# A nanobody at the lysine loop of a DUF3151 protein

A lysine sits between a tryptophan and a glycine on a loop of the target, a DUF3151 domain-containing protein from Actinomycetes. This loop and the neighbouring helices form the site for a nanobody binder.

Target sequence: MTNLLGEPPETFLPVDPGAAELATGTSPQAVASTTPDSVLAWALLAQDALDDGRDLEGYAFARTAYHRSLDSLRRNGWKGHGPVPWSYEPNQGFLRSLAVLATGSERLGDDAEAHRCREFLHESSPEAYAELVR

Starting nanobody: EVKLVESGGGLVQPGGSLRLSCAASGSIRDMYLMGWYRQTPGKQRDLVADIEIDGSTDYGDSVKGRFTISRDNTKNTVYLQMNSLKPEDTAVYYCYGFQEDTGAYWGQGTQVTVSS

Computed backbone of the complex, before any changes:
């Protein structure tokens, strides 16, 4: 997709630094401990905690994933908005971080933050929103 | 919640100058990115200029060398100095900001018209 008419260009992140190790079956906790700049590892750890009902831990892990993802977006030309396509696998950590932060925020009663994260997710990738928001 | 309000737009002759201001209702000290987009009727918004929290700037190709963006965190204001204005610069200019914890903000826009 091109943004020749003035929308921000799509952002394509580098391969997540934890992706290879996660693919071998290493737990998200182990990967986050040894490779703490892995957005994907933190996002998966957040999802695991939320699935277990450990809401405060899940929220904290989601917040970590989110801020790590902003650092990565910033280094790769992101302008604070614009498409971050879900179909491009290295982008999925960021998009997952928004979904888990929304869920974590909602569970802690921060409905405004939950709404913001879901809107941000949808604006970044409607496909990711459809995949991740249930 | 931060509200962004643009000012300084108006009618100016080709070759003239304008200075746009974007006043924020709260602190911009932690704003990751602030900037200006412009839009002509029937077209999508174009990046004019942005400035990151660390002072790094970026400009649209058509305005490089003519426009300068700056931010004043003590006044919670972002400025766009527009020099050597051309009819092609006629547009509604929107202030934009992104704060990591609260998201994106857009102003309501200010009209700039470059015409004799």
């Amino acid at each position: 997709m091109t943004n020749l008419l003035g929308e921000p260009p799509e952002t394509f992140l580098p391969v997540d630094p934890g992706a290879a190790e996660l693919a071998t079956g290493t737990s998200p906790q182990a990967v986050a401990s040894t490779t703490p700049d892995s957005v994907l590892a933190w996002a998966l750890l957040a999802q695991d905690a939320l699935d277990d009902g450990r809401d405060l831990e899940g929220y904290a892990f989601a917040r970590t994933a989110y801020h790590r993802s902003l650092d990565s977006l910033r280094r790769n030309g992101w302008k604070g908005h614009g498409p971050v396509p879900w179909s491009y696998e290295p982008n999925q950590g960021f998009l997952r971080s928004l979904a888990v932060l929304a869920t974590g925020s909602e569970r802690l009663g921060d409905d405004a933050e939950a709404h913001r994260c879901r809107e941000f997710l949808h604006e970044s990738s409607p496909e990711a929103y459809a995949e991740l928001v249930r | 919640e931060v509200k962004l309000v643009e000012s300084g737009g108006g009618l100016v002759q080709p070759g003239g100058s304008l200075r746009l201001s974007c006043a924020a209702s709260g602190s911009i000290r932690d704003m990751y990115l602030m900037g200006w987009y412009r839009q002509t009727p029937g077209k999508q918004r174009d990046l004019v200029a942005d400035i990151e929290i660390d002072g790094s700037t970026d400009y649209g190709d058509s305005v490089k060398g003519r426009f300068t963006i700056s931010r004043d965190n003590t006044k919670n204001t972002v400025y766009l100095q527009m020099n050597s204005l051309k009819p092609e610069d006629t547009a509604v200019y929107y202030c934009y900001g992104f704060q990591e914890d609260t998201g994106a903000y857009w102003g309501q826009g200010t009209q700039v018209t470059v015409s004799s």

All structures and outcomes here come from a prediction model, and real binding may differ. Numbering runs sequentially along each chain rather than by an antibody scheme, which makes the target's lysine Lys79. A script chooses the swaps, all in the binder, and each step is compared with the incumbent, the best design so far.

## The loop and its margins

Step 1 combines Y32R in CDR1 with G103K in CDR3. The binder's Tyr32 rests against target Arg74 and Trp78, while its Gly103 grazes target Arg116. The pair is predicted to be deleterious. The model cannot place the variant reliably. Both swaps put positive charge near arginines, so repulsion is plausible, but their effects cannot be separated.

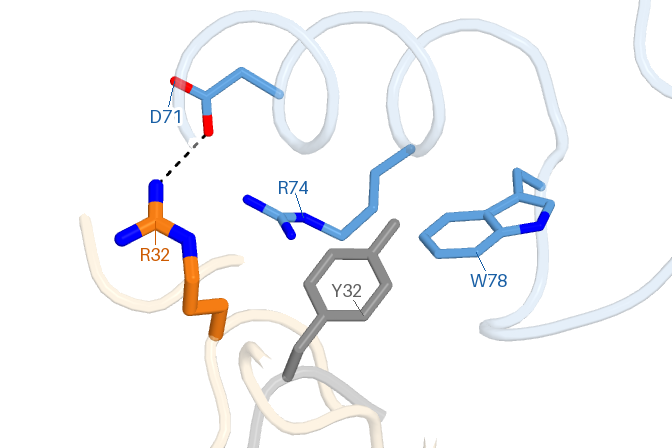
Y32R beside target Asp71, Arg74 and Trp78, with the old side chain gray, the new one orange and target residues blue. These views use one predicted model apiece and draw its polar contacts as dashes; the text counts only contacts that most of the models share.

Step 2, Y96G, removes a CDR3 ring that lies against target His81. Predicted affinity decreases, and the binding geometry becomes uncertain. Glycine probably leaves the histidine less covered and may loosen the base of CDR3.

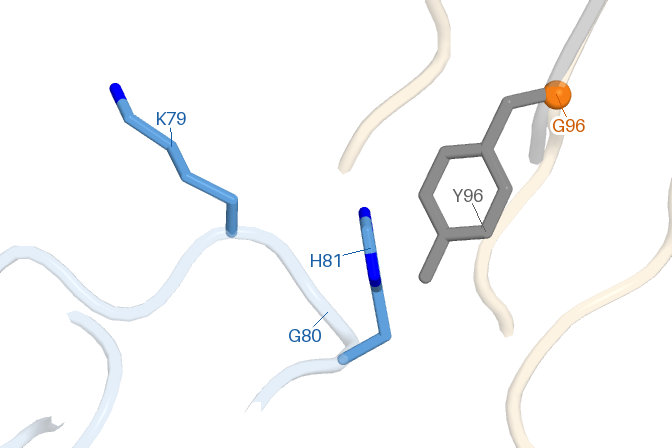
Y96G, laid onto the incumbent's pose, near target Lys79, Gly80 and His81.

Step 3 makes T57I in CDR2, where the threonine has no lasting contact with the target. The swap is predicted to be neutral, and the incumbent stays. Isoleucine makes no steady contact either, so its extra hydrophobic surface apparently goes unused.

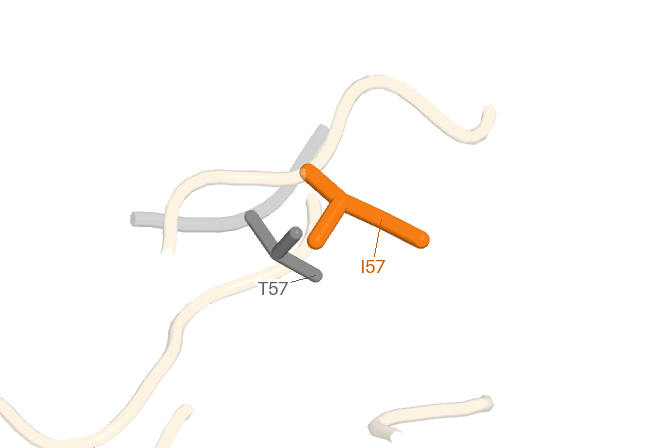
T57I, with no target residue near enough to draw.

## CDR3 between loop and helices

Step 4 is F98Y. The binder's Phe98 nestles among target Leu70, Trp78, Gly80 and Phe120, bridging loop and helices. The modelled interface deteriorates, with no dependable pose. Tyrosine adds only a hydroxyl, but this largely nonpolar hollow may offer it neither room nor a hydrogen-bond partner.

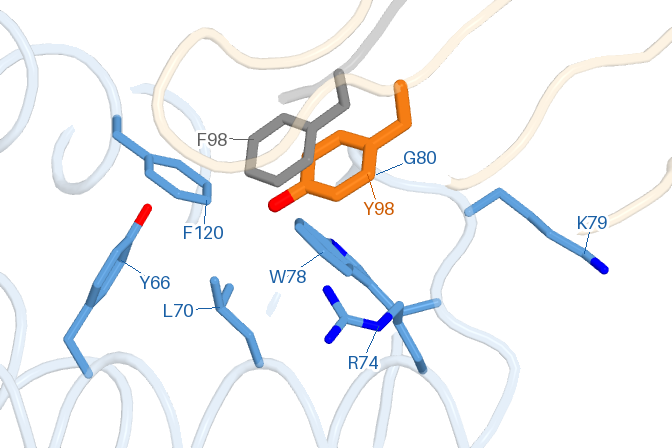
F98Y among target Leu70, Trp78, Gly80 and Phe120.

In step 5, G103D puts an acid in place of the glycine that brushes target Arg116. The variant is inferior by the score. A salt bridge might seem likely, yet no trustworthy arrangement emerges. Perhaps this position needs glycine's small size or backbone freedom more than a complementary charge.

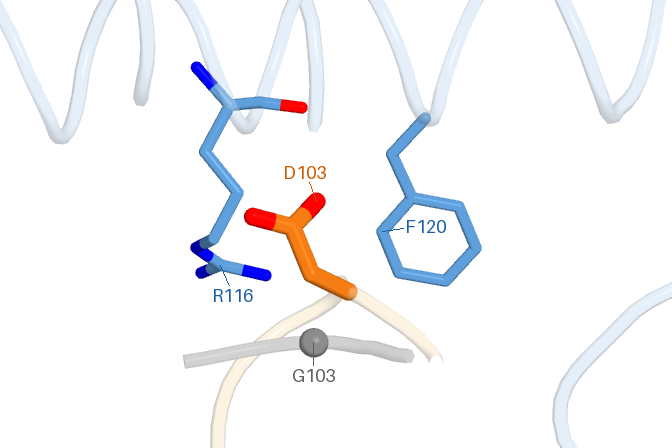
G103D, overlaid on the incumbent's pose, near target Arg116 and Phe120.

Step 6 pairs Y96K with F98W, replacing the ring against target His81 and the ring in the Leu70 hollow. Together they are predicted to be deleterious, and the complex is poorly defined. Lysine lacks a flat aromatic face and tryptophan may crowd the hollow; either could be responsible.

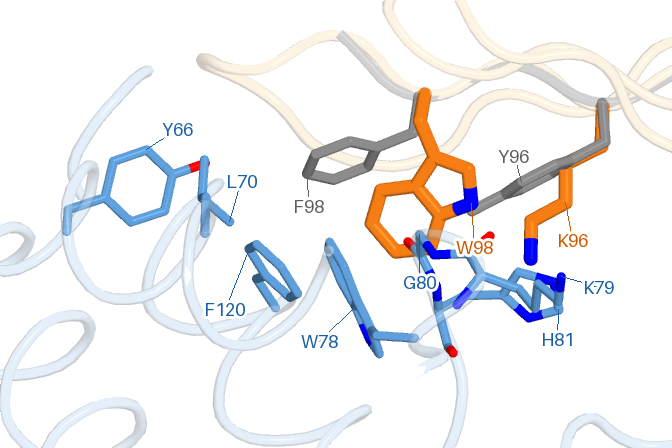
Y96K and F98W, laid onto the incumbent's pose, with target Leu70, Trp78, His81 and Phe120.

## Around Lys79 and the adjoining helices

Step 7 brings L33I to CDR1, where the leucine leans on target Lys79. Predicted affinity increases, and this design becomes the incumbent. Isoleucine touches the same lysine, so the contacts do not explain the gain. Branching closer to the backbone may steady the strand or fit the lysine's hydrocarbon stem better.

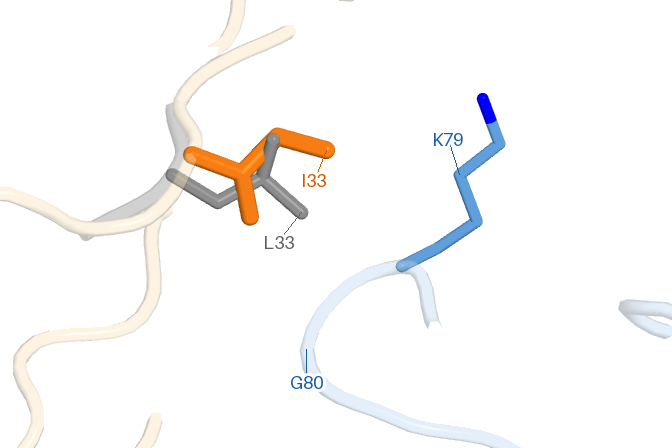
L33I next to target Lys79 and Gly80.

Step 8, G103P, returns to the glycine at the edge of target Arg116. The modelled interface deteriorates sharply, and the nanobody has no reliable placement. Proline adds bulk and restricts the backbone. Like aspartate, it may deny CDR3 a shape that glycine allows.

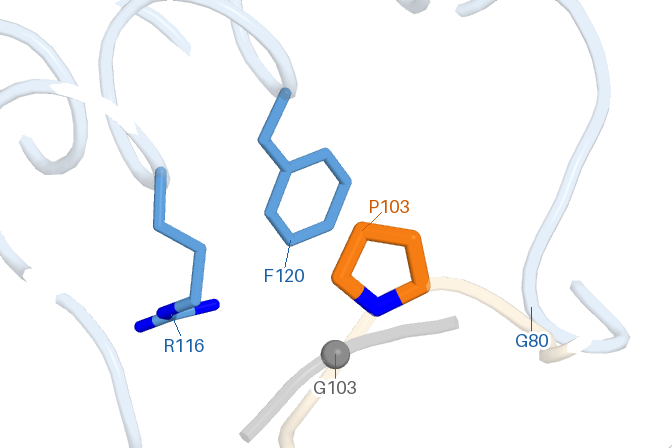
G103P with target Gly80, Arg116 and Phe120.

Step 9 tries F98I at the ring contacting target Leu70, Trp78, Gly80 and Phe120. The result is far inferior by the score, without a credible pose. Hydrophobicity alone seems insufficient, since a short, branched side chain probably cannot span the hollow as a flat ring does.

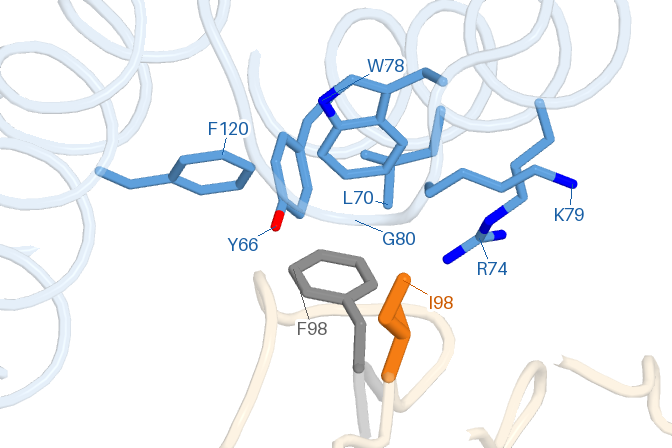
F98I amid target Leu70, Trp78, Gly80 and Phe120.

Step 10 joins Y32T with D58E. In the incumbent, Tyr32 lies against target Arg74 and Trp78 and hydrogen-bonds to the Arg74 backbone, while CDR2's Asp58 forms a salt bridge with target Lys79. Predicted affinity falls. Thr32 only skims Arg74, whereas Glu58 keeps the salt bridge and the binder's Tyr96 gains contact with Lys79. Losing the aromatic ring is the likelier cause, though neither swap is tested alone.

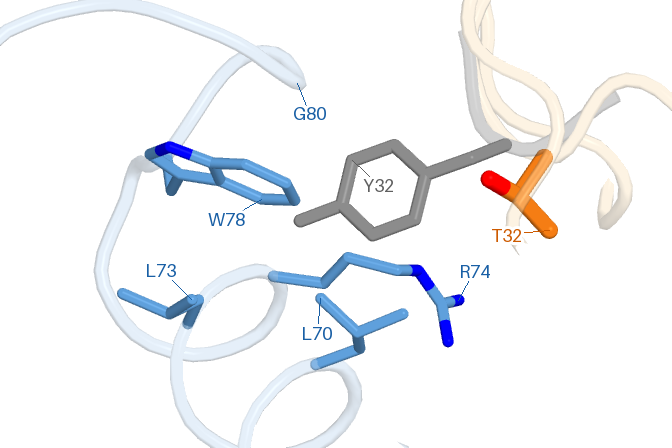
Y32T near target Leu70, Arg74 and Trp78.

Step 11 tests F98W by itself, enlarging the ring that sits between target Leu70, Trp78, Gly80 and Phe120. It is predicted to be strongly deleterious. No convincing complex forms in the model, suggesting that the hollow is selective for size and shape, even among aromatics.

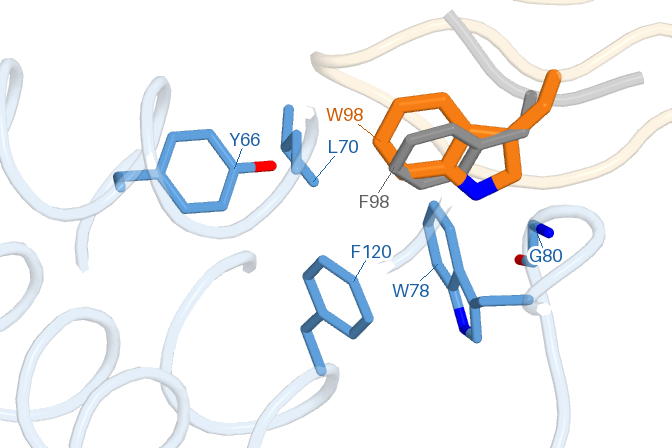
F98W with target Leu70, Trp78, Gly80 and Phe120.

Step 12 is D50T, at another CDR2 acid that pairs with target Lys79. Predicted affinity is essentially unchanged, so Asp50 is retained. Threonine gives up the salt bridge and scarcely reaches the lysine, but the binder's Tyr32 gains packing with target Leu70 and hydrogen bonds to the side chain and backbone of target Asp71. These may offset the loss, or Asp58 may supply enough charge.

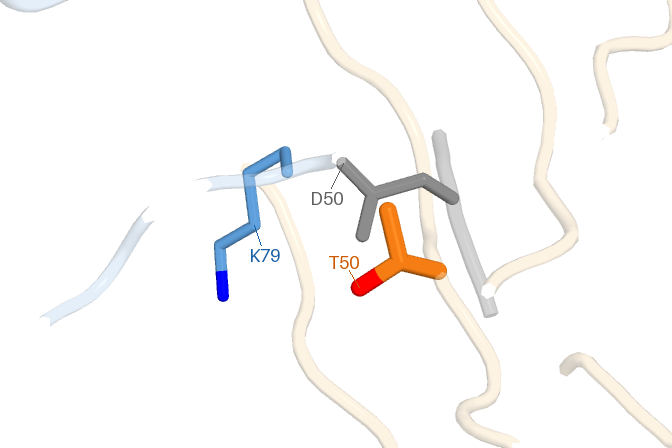
D50T beside target Lys79.

## The Trp78 and Arg74 face

Step 13 makes Y32W, replacing the tyrosine that covers target Arg74 and Trp78 and bonds to the Arg74 backbone. The modelled interface improves, and Trp32 joins Ile33 in the new incumbent. The hydrogen bond disappears, but the indole keeps both packing partners and extends to target Lys79. Broad aromatic surface appears to matter more than the hydroxyl, consistent with the poorer designs carrying arginine or threonine here.

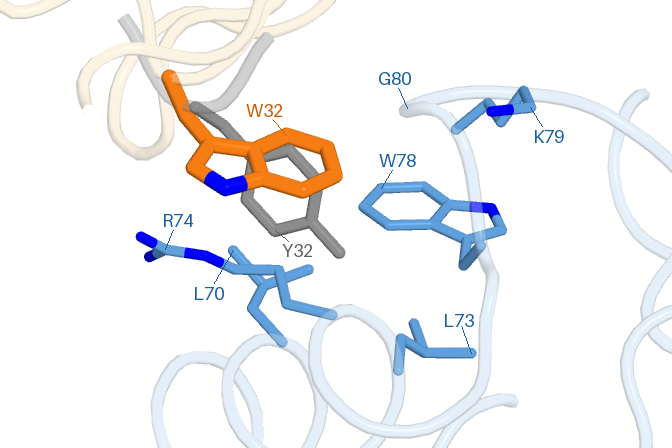
Y32W alongside target Arg74, Trp78 and Lys79.

Step 14, F98D, puts a carboxylate where the phenyl ring meets target Leu70, Trp78, Gly80 and Phe120. Predicted affinity drops steeply, and the pose is unresolved. Aspartate would leave the hollow underfilled and be costly to strip of water. Every replacement tried here seems to miss phenylalanine's combination of shape and nonpolar character.

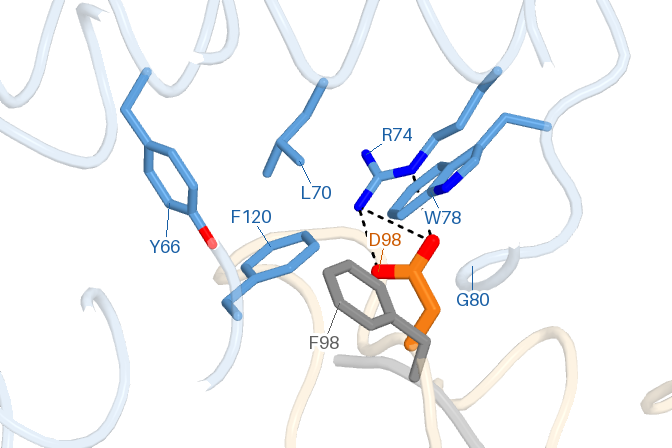
F98D among target Leu70, Trp78, Gly80 and Phe120.

## The CDR3 tip and the periphery

Step 15 combines S56T with E100D. The binder's Ser56 has no steady target contact. Its Glu100 forms a salt bridge with target Arg74, lies against His67 and Leu70, and hydrogen-bonds to His67 and, through its backbone, to Tyr66. The pair is predicted to be beneficial, and both swaps are carried forward.

Thr56 also stays clear of the target. Asp100 keeps the Arg74, Leu70 and Tyr66 interactions but loses His67, and the binder's Tyr96 loses a hydrogen bond to the target Lys79 backbone. The contacts therefore offer no clear explanation. A shorter acid may hold the salt bridge with less loss of flexibility, but neither swap can be credited alone.

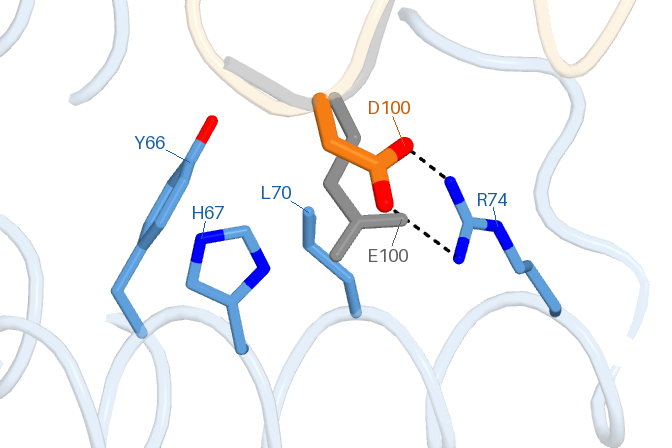
E100D near target Tyr66, His67, Leu70 and Arg74.

Step 16 makes R29S and T102S. The binder's Arg29 has no persistent partner on the target, and its Thr102 just reaches target Arg116. The variant is level with the incumbent by the score and is not adopted. Ser29 remains out of contact and Ser102 still only brushes Arg116, suggesting that both positions are peripheral.

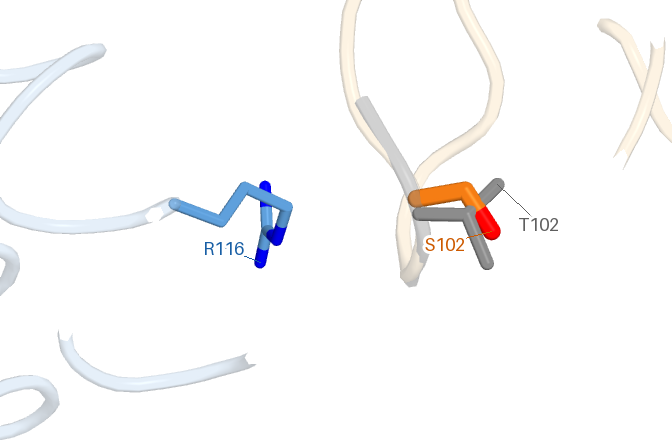
T102S next to target Arg116.

## The whole interface

The best design comes from step 15 and carries Y32W, L33I, S56T and E100D. It is far superior to the start by the score, although confidence in its predicted interface is only moderate.

Final nanobody: EVKLVESGGGLVQPGGSLRLSCAASGSIRDMWIMGWYRQTPGKQRDLVADIEIDGTTDYGDSVKGRFTISRDNTKNTVYLQMNSLKPEDTAVYYCYGFQDDTGAYWGQGTQVTVSS

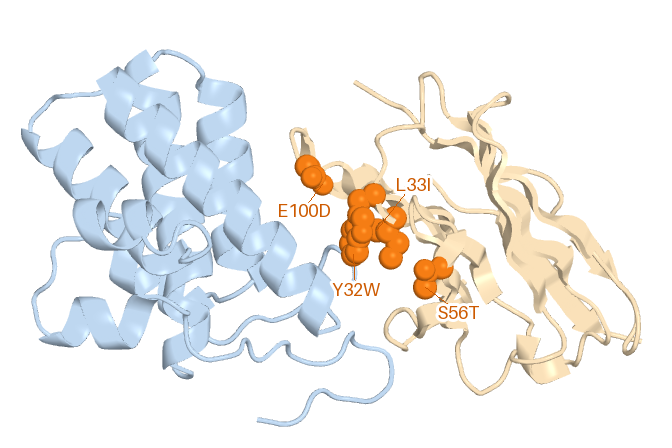
The final complex, with the target pale blue, the binder pale orange and side chains that differ from the start as orange spheres.

The predictions favor an aromatic core on the binder: phenylalanine at 98 in the hollow of target Leu70, Trp78, Gly80 and Phe120, and tryptophan at 32 across target Arg74, Trp78 and Lys79. They also favor keeping Tyr96 against target His81, which the binder's untested Tyr37 and Trp106 touch as well.

Around target Lys79, the model prefers isoleucine to leucine at binder position 33. The binder's Asp50 and Asp58 supply opposing charge, though Asp50 can give way to threonine at little predicted cost. An acid at 100 pairs with target Arg74, with aspartate favored in the company of Thr56, and the binder's Asp101 hydrogen-bonds to target His67.

The predictions argue against making Phe98 larger, smaller or more polar, removing the ring at 96, or replacing Gly103. Giving up the aromatic ring at 32 also looks unfavorable, though that evidence comes from paired swaps.